Designing an antibody Fv against the chaperone NapD

The target is the chaperone NapD from Alphaproteobacteria: MPDPERAAAEPLGVISSLVVQARPERLAEIVDAIQARSDAEIAAMDPVGKLVVVLETASDRGLADATDALAALPGVLSVALVYHHSEPRAEGQAGLSPDWRAPR

The starting Fv, numbered sequentially along each chain, is: VH: EVQLLESGGGLVQPGGSLRLSCAASGFTYEPLLMMWVRQAPGKGLEWVSGIFPVDGSTVYADSVKGRFTISRDNSKNTLYLQMNSLRAEDTAVYYCAYNTRGERKSYIFRIWGQGTMVTVSS VL: DIQMTQSPSTLSASVGDRVTITCRASQSISSLLAWYQQKPGKAPKLLIYKASTLQSGVPSRFSGSGSGTEFTLTISSLQPDDFATYYCQQWYSGWTFGQGTKVEIK

This is the structural model for those sequences.
């Protein structure tokens, strides 16, 4: 029987960067909510409520769902998609380099 | 691979000005945050300023507000620090540092240059 | 500003020793803390991301733990290459560093 868990490590399909603007007094809850997600990383923050969040989702639907979930957090004022890239999936490999650069 | 190289340091008198540059190469992705960090001789690391490429917004440490200006040239992958009204306490090695995501799985890499020395002395 | 306090400021150790460095934040920073290693004349090198995530290429003898206000960096068996200064750095609000911990040969 083939190992079904081999497919559980599928490469990322969609890589996105979001700017989240938030009320500063709500930052602790917003940070906790983002940190609880397995598909998100907080790449940068400033003291007045800006967060740069990197999302890695399996699909554009997953990106839309995650973006909607972030926008619904209490104290979030806006969520803007500022970078979006779809990667081809590669069997048996965790994450492939995008080919945005010169040929590689 | 990914490299940052600072330049523009030197000896300057108090009240003088310098402009530092940070040339970037080998990046696959737009940086998420670009920063200047300094280290006085024999002292620890001190954050100076940051710029968010996404919207060009900037943040400054209180010790440099009004005297230093961070900027970037989007077409040349170059980060700048304009330093005016320099003081003896600004004497330090100045590093540029970028936050960028890795090529695999959301890893956030923090890439540093090798530094450029600024000496503010009579 | 969030102040980061490291202890000890200096520590003497021998090859093979277990070394623990602590970092305390003046307020909660969740897990948004990094650890860096710096050798004289060199730029800092990222060791630990987000309190406990080991960076690629960093030896497994390095580990990090903590959340909220207290964090530790541990070197399980000190090697000659590990004599350096270590900094914690938060990025929850602004970007502040601890004052550093110098690990010296005993």
């Amino acid at each position: 029987m083939p190992d079904p868990e081999r497919a559980a490590a599928e490469p990322l399909g969609v890589i996105s960067s979001l700017v989240v603007q938030a009320r500063p007094e709500r930052l602790a809850e917003i940070v906790d909510a983002i940190q609880a997600r397995s598909d998100a990383e907080i790449a940068a923050m400033d003291p007045v409520g800006k967060l740069v969040v990197v999302l890695e989702t399996a699909s554009d639907r997953g990106l839309a769902d995650a973006t909607d979930a972030l926008a619904a957090l209490p104290g979030v004022l806006s969520v803007a998609l500022v970078y979006h890239h779809s990667e081809p999936r590669a069997e048996g490999q965790a994450g492939l380099s995008p080919d945005w650069r010169a040929p590689r | 691979e990914v490299q940052l190289l600072e330049s523009g340091g030197g000896l300057v008198q108090p009240g003088g000005s310098l402009r530092l540059s940070c040339a970037a190469s080998g990046f696959t992705y737009e940086p998420l945050l670009m920063m200047w960090v300094r280290q006085a001789p024999g002292k620890g690391l001190e954050w100076v300023s940051g710029i968010f490429p996404v919207d060009g917004s900037t943040v400054y440490a209180d010790s440099v507000k009004g005297r230093f200006t961070i900027s970037r040239d989007n077409s040349k992958n170059t980060l700048y620090l304009q330093m005016n009204s320099l003081r003896a306490e600004d004497t330090a090695v100045y590093y540029c540092a970028y936050n960028t995501r890795g090529e695999r799985k959301s890893y956030i890499f923090r890439i540093w240059g090798q530094g450029t020395m600024v000496t503010v002395s009579s | 500003d969030i102040q980061m306090t490291q202890s000890p400021s200096t520590l003497s150790a021998s090859v093979g020793d277990r070394v623990t460095i602590t970092c305390r934040a003046s307020q909660s920073i969740s897990s948004l803390l990094a650890w860096y290693q710096q050798k004289p004349g060199k730029a800092p090198k990222l060791l630990i991301y987000k309190a406990s995530t080991l960076q690629s290429g960093v030896p497994s003898r390095f580990s990090g733990s903590g959340s909220g206000t207290e964090f530790t960096l541990t070197i399980s068996s000190l090697q000659p290459d590990d004599f350096a200064t270590y900094y914690c750095q938060q990025w929850y609000s602004g970007w502040t560093f601890g004052q550093g911990t110098k690990v010296e040969i005993k």

All structures and effects on binding here are computed from a model's assessment of the interface, and none is measured.

For H:p.Phe52Tyr/H:p.Arg104Gln, the predicted change in binding is a decrease. (H: and L: mark the binder's heavy and light chains; unprefixed residues are the target's.) In CDR-H2, H:Phe52 rests against Ala44, Asp46, Lys50 and Val52, whereas tyrosine keeps only Ala44 and Val52. H:104 has no lasting contact either way. The added hydroxyl may fit poorly here, although the binder also shifts and the two mutations are not separated. The starting design remains the parent sequence.

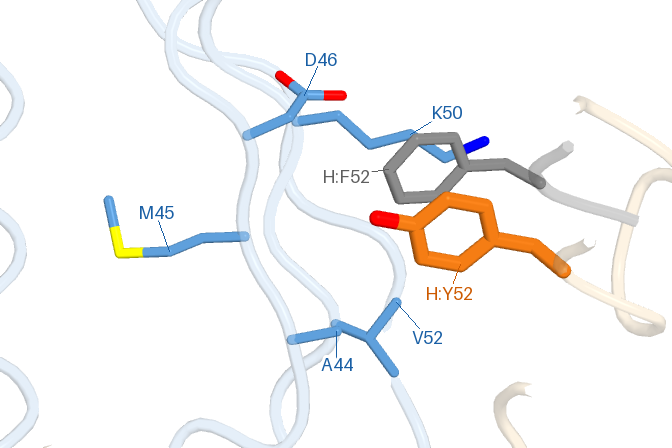
H:p.Phe52Tyr beside Ala44, Asp46, Lys50 and Val52, with the old side chain gray, the new one orange and the target's residues blue. These views use one predicted model apiece and draw its polar contacts as dashes; only those that persist from model to model count as bonds in the text.

Binding under H:p.Val54Trp/L:p.Trp91Ile is predicted to be impaired. Tryptophan at H:54 adds Val52 to the valine's partners, Val19 and Val82, but isoleucine at L:91 in CDR-L3 keeps Ala43 and gives up Ile42. The binder moves, losing hydrogen bonds to the backbone of Ala43 and Ala28. Those losses may outweigh the extra packing, and the pair is dropped.

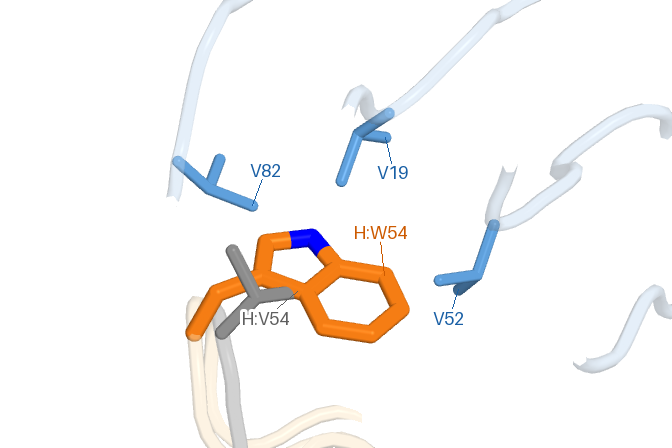
H:p.Val54Trp with Val19, Val52 and Val82.

Were the binder to take on H:p.Gly102Pro/L:p.Gly94Leu, the expected result would be an improvement in binding. H:102, in CDR-H3, makes no stable contact before or after. L:Gly94 only grazes Pro47, while leucine lies against Asp46 and Pro47 and forms a backbone-to-backbone hydrogen bond with Met45. In the adjusted pose, L:Trp91 also bonds to the backbone of Ile42. CDR-L3 gripping this strand is a plausible explanation, though proline may help by stiffening its own loop. Both mutations enter the parent sequence.

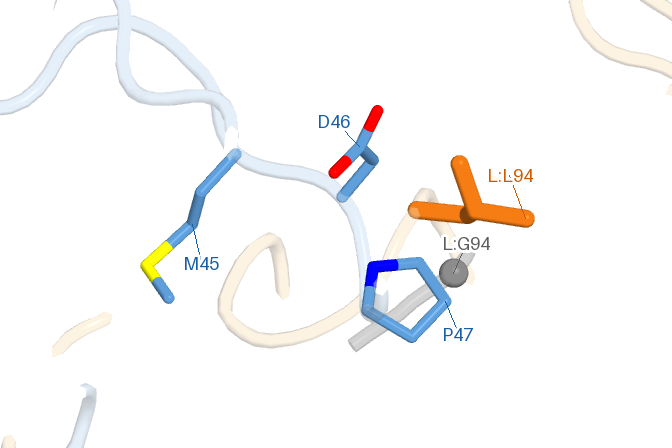
L:p.Gly94Leu with Met45, Asp46 and Pro47.

In the next step, H:p.Pro53Trp/L:p.Trp91Val is predicted to be strongly unfavorable for binding. H:53 loses its light touch on Trp100. Valine at L:91 merely brushes Ala44 and Met45 and cannot replace the indole's hydrogen bond to Ile42. As the binder shifts, the bond from L:Leu94 to Met45 goes too. Both replacements of L:Trp91 accompany a setback, suggesting that its large, hydrogen-donating ring matters, though neither is tested alone. The parent sequence stands.

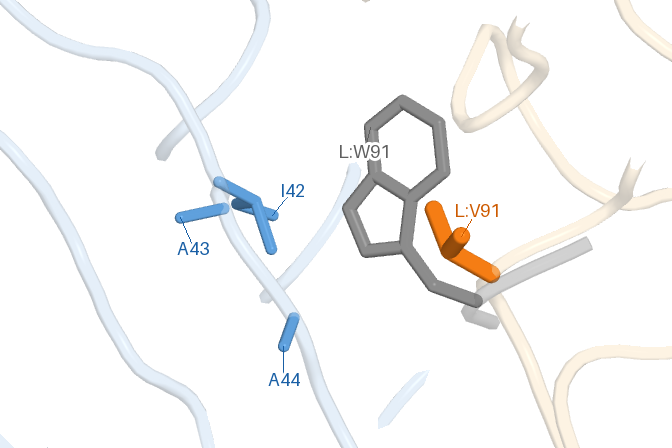
L:p.Trp91Val with Ile42, Ala43 and Ala44.

For H:p.Glu30Gly/H:p.Lys105Pro, the model shows essentially no change in binding. H:Glu30 in CDR-H1 only skims Arg101 and Ala102, and H:Lys105 only skims Glu56, so removing them probably costs little. H:Arg104 picks up a salt bridge to Glu56 without evident benefit, and the pair is not kept.

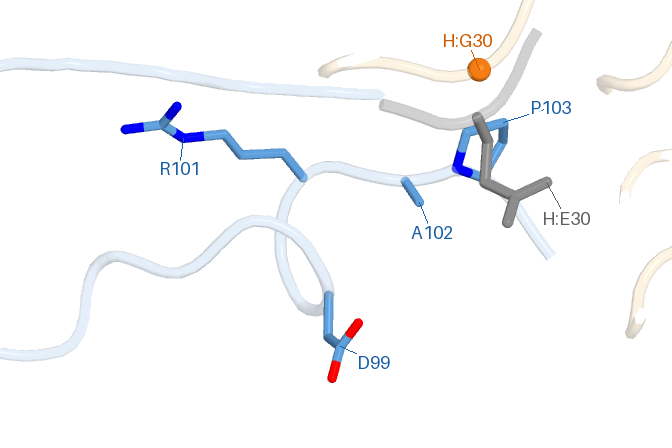
H:p.Glu30Gly with Asp99, Arg101, Ala102 and Pro103.

Binding under H:p.Pro102Trp is predicted to be preserved. Neither residue holds on to the target, although the pose changes and H:Arg104 again pairs with Glu56. Since so different a side chain does about as well, proline's rigidity seems unnecessary, which points toward L:Leu94 as the source of the earlier gain. Proline stays.

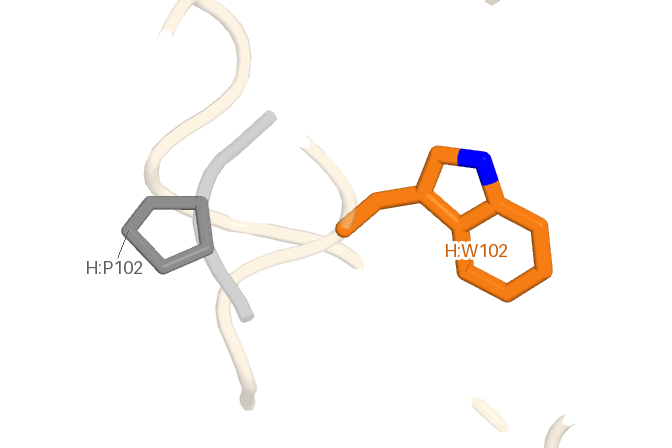
H:p.Pro102Trp, with the old binder overlaid on the new pose and no target residue near enough to draw.

Were the binder to take on H:p.Pro102Asp/H:p.Arg104His/L:p.Tyr92Val, the expected result would be a large loss of binding. H:102 stays clear of the target, and H:104 loses a faint contact with Glu56. In CDR-L3, L:Tyr92 spans Val31 on a helix and Met45 on the strand, but valine reaches only Met45. The binder shifts, and the hydrogen bonds from L:Trp91 and L:Leu94 break. The tyrosine may brace this loop, though the heavy-chain mutations could share responsibility. None is retained.

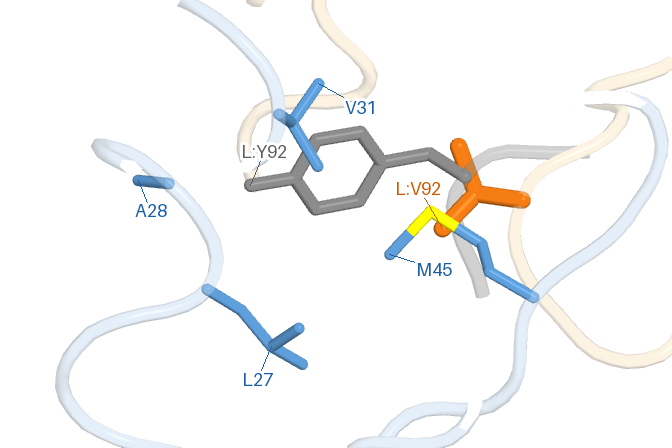
L:p.Tyr92Val with Leu27, Ala28, Val31 and Met45.

H:p.Leu33Val is predicted to be favorable for binding. This CDR-H1 residue is only marginally in contact with Ala44 in either form, so its own contacts do not explain the gain. Elsewhere, H:Arg101 now settles against Ile15, perhaps because the smaller residue lets the neighboring loop sit better. Valine joins the parent sequence.

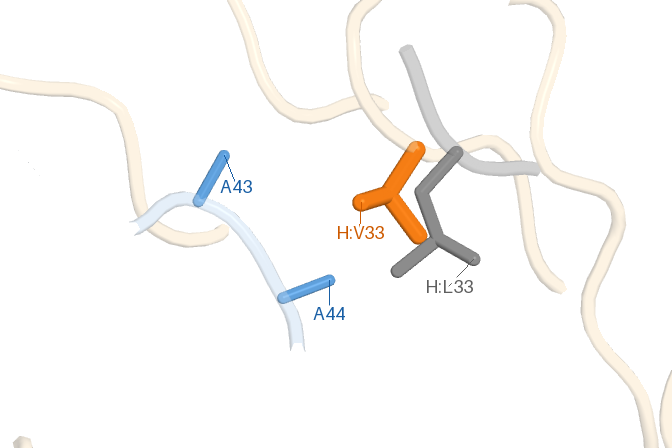
H:p.Leu33Val with Ala43 and Ala44.

The computed change in binding for H:p.Pro31Ala is negligible. Neither side chain at this CDR-H1 position engages the target. The binder moves and H:Glu30 gains a hydrogen bond to Ser17, apparently to little effect, so the proline is kept.

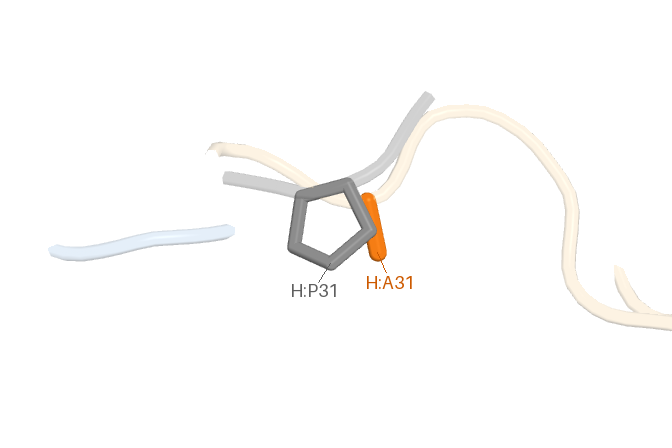
H:p.Pro31Ala, with no target residue near enough to draw.

Binding under H:p.Asp55Glu/H:p.Tyr107Glu is expected to be preserved. The longer acid at H:55 maintains the salt bridge to Lys50, suggesting that charge matters more than length there. H:107 loses its packing against Glu41 and H:Val54 leaves Val19, while H:Lys105 comes to lie along Ser38, Asp39 and Ala40. These changes may offset one another, and the parent sequence is unchanged.

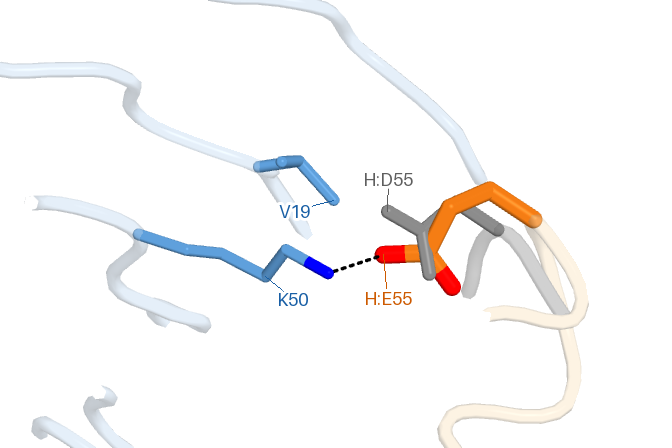
H:p.Asp55Glu with Val19 and Lys50.

Were the binder to take on H:p.Arg101Leu, the prediction would be no real change in binding. The CDR-H3 arginine contacts Ile15 and forms a salt bridge with Glu56; leucine, in a shifted pose, leans on Tyr83 instead. A nonpolar contact thus appears able to stand in for the charged one. The mutation is not adopted at this step.

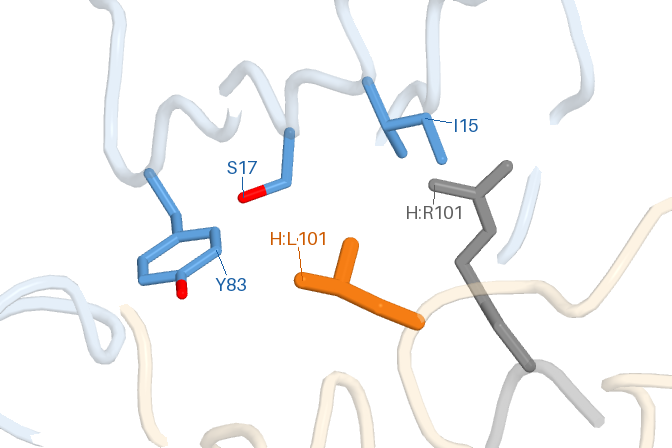
H:p.Arg101Leu with Ile15, Ser17 and Tyr83, the old binder overlaid on the new pose.

L:p.Tyr92Ala/L:p.Leu94Ile is predicted to be strongly unfavorable for binding. Alanine loses Val31 and scarcely reaches Met45. Isoleucine keeps the backbone bond to Met45 and the contact with Pro47, but loses Asp46. That bond is therefore not sufficient by itself, and side-chain packing probably matters too. As with valine, shrinking L:Tyr92 accompanies a large decline, though again alongside another change. Both are discarded.

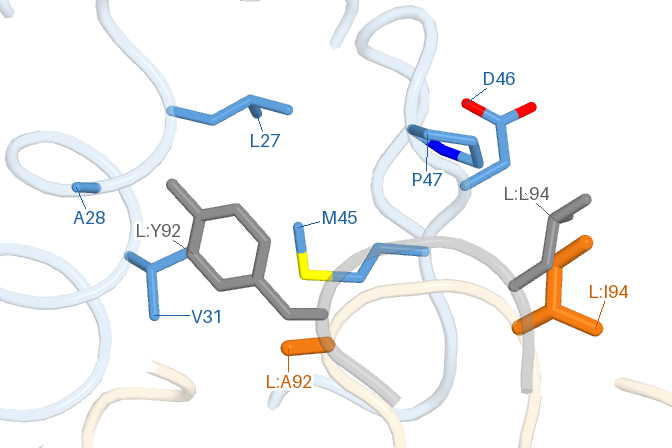
L:p.Tyr92Ala/L:p.Leu94Ile with Leu27, Ala28, Val31, Met45, Asp46 and Pro47.

For H:p.Tyr29Phe/H:p.Arg101Pro/H:p.Tyr107Arg, the modelled change in binding is about nil. H:Tyr29 lies against His85 and Glu87 and hydrogen-bonds to the latter; phenylalanine, lacking the hydroxyl, moves to Tyr83. H:101 likewise exchanges Ile15 and Glu56 for Tyr83. Arginine at H:107 turns packing against Glu41 into a salt bridge and also meets Trp100. Gains and losses seem to balance in the new pose, and the set is not carried forward.

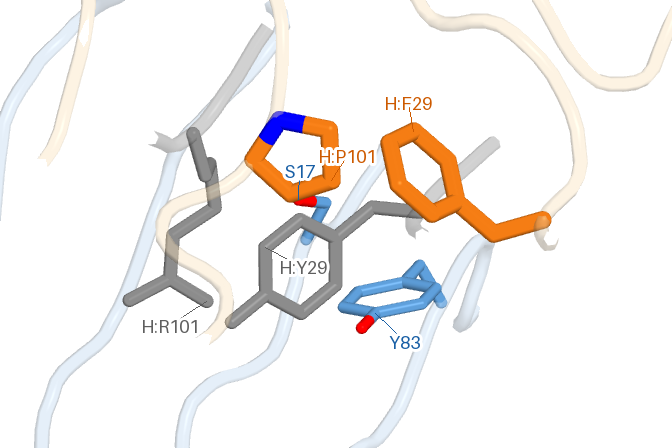
H:p.Tyr29Phe/H:p.Arg101Pro with Ser17 and Tyr83, the old binder overlaid on the new pose.

Binding under H:p.Phe109Lys is predicted to be preserved. This CDR-H3 position has no persistent target contact with either residue, which probably explains why even a new charge goes unnoticed. Phenylalanine stays.

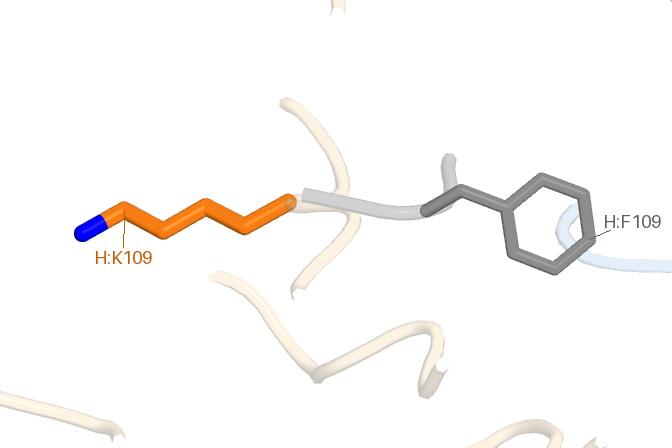
H:p.Phe109Lys, with the old binder overlaid on the new pose and no target residue near enough to draw.

Were the binder to take on H:p.Asp55Gly/L:p.Ser31Ala/L:p.Leu32Pro, the expected result would be a severe loss of binding. Glycine removes the salt bridge to Lys50. In CDR-L1, alanine removes the hydrogen bond to Gln35, and proline gives up the packing on Ile42. L:Trp91 also loses its bond to Ile42, and H:Leu32 leaves Ala43 and Val54. With so much lost together, no single cause can be assigned, and the parent sequence stands.

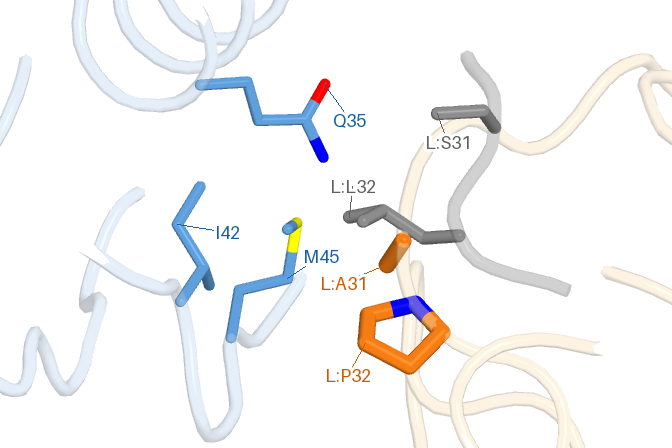
L:p.Ser31Ala/L:p.Leu32Pro with Gln35, Ile42 and Met45.

H:p.Glu30Gly, now on its own, is predicted to be neutral for binding. Neither residue has a stable partner on the target. This agrees with the earlier paired result and suggests that the side chain is dispensable, but the mutation is not taken up.

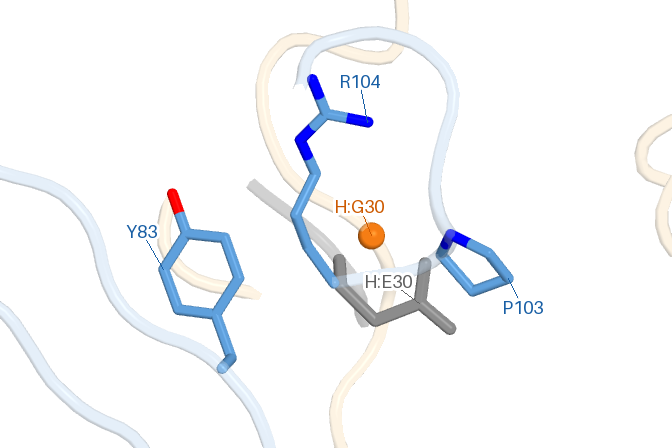
H:p.Glu30Gly with Tyr83, Pro103 and Arg104.

For H:p.Arg101Leu/H:p.Tyr107Arg/L:p.Ser31Thr, the predicted change in binding is an increase. The binder shifts, and leucine, giving up the Glu56 salt bridge, now nestles against Ile15 and Val54, a nonpolar patch that suits it. H:107 leaves Glu41 and just reaches Trp100 and Arg101, while threonine keeps the hydrogen bond to Gln35. Since the leucine alone is neutral, the gain appears to depend on one or both of the other mutations. All three are kept.

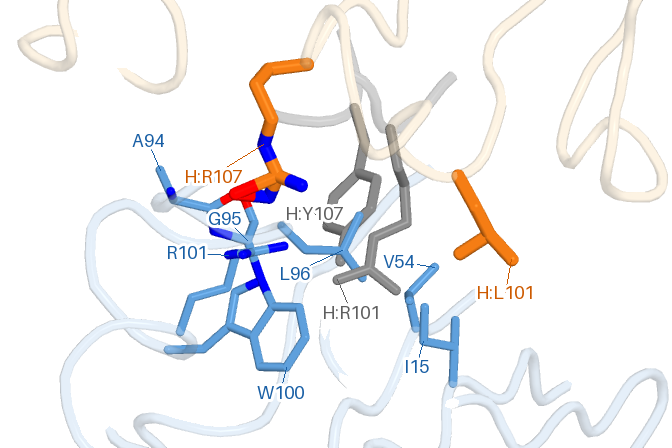
H:p.Arg101Leu/H:p.Tyr107Arg with Ile15, Val54, Leu96, Trp100 and Arg101.

The best design overall carries H:p.Leu33Val/H:p.Arg101Leu/H:p.Gly102Pro/H:p.Tyr107Arg/L:p.Ser31Thr/L:p.Gly94Leu. It is predicted to bind far better than the start, with a confidently modelled interface. Its sequence is: VH: EVQLLESGGGLVQPGGSLRLSCAASGFTYEPLVMMWVRQAPGKGLEWVSGIFPVDGSTVYADSVKGRFTISRDNSKNTLYLQMNSLRAEDTAVYYCAYNTLPERKSRIFRIWGQGTMVTVSS VL: DIQMTQSPSTLSASVGDRVTITCRASQSISTLLAWYQQKPGKAPKLLIYKASTLQSGVPSRFSGSGSGTEFTLTISSLQPDDFATYYCQQWYSLWTFGQGTKVEIK

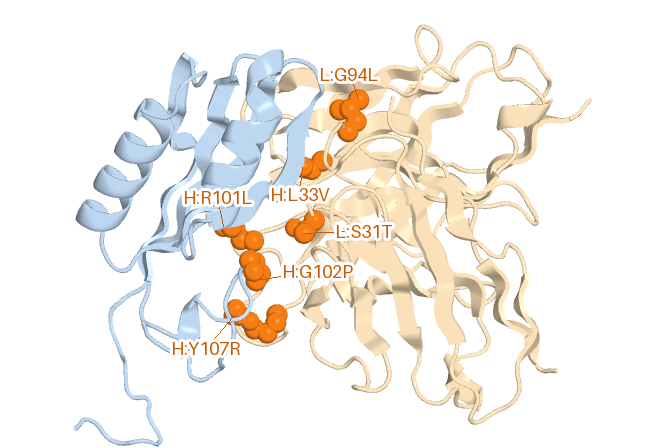
The final complex, with the target pale blue, the binder pale orange and side chains that differ from the start as orange spheres.

Against NapD, the predictions chiefly favor a light chain that grips the stretch from Ile42 to Pro47. That means tryptophan at L:91 bonding to the Ile42 backbone, a large aromatic at L:92 spanning Val31 and Met45, leucine at L:94 bonding to the Met45 backbone and covering Asp46 and Pro47, and leucine at L:32 against Ile42. From the heavy chain they favor nonpolar cover for the sheet: H:Leu32 on Ala43, Val52 and Val54, H:Phe52 on Lys50 and Val52, and H:Val54 on Val19 and Val82, with valine preferred to leucine at H:33. H:Leu101 suits Ile15 and Val54, although arginine and proline are tolerated.

Around this core, the favored designs place an acid at H:55 and a hydroxyl at H:57 for Lys50, a small hydroxyl residue at L:31 for Gln35, and lysine at L:50 for Glu41. H:30, H:31 and H:109 appear to offer little, and extra salt bridges to Glu56 bring no evident gain. The predictions argue most strongly against combinations that shrink L:Trp91 or L:Tyr92, or that strip away the contacts to Lys50, Gln35 and Ile42 together.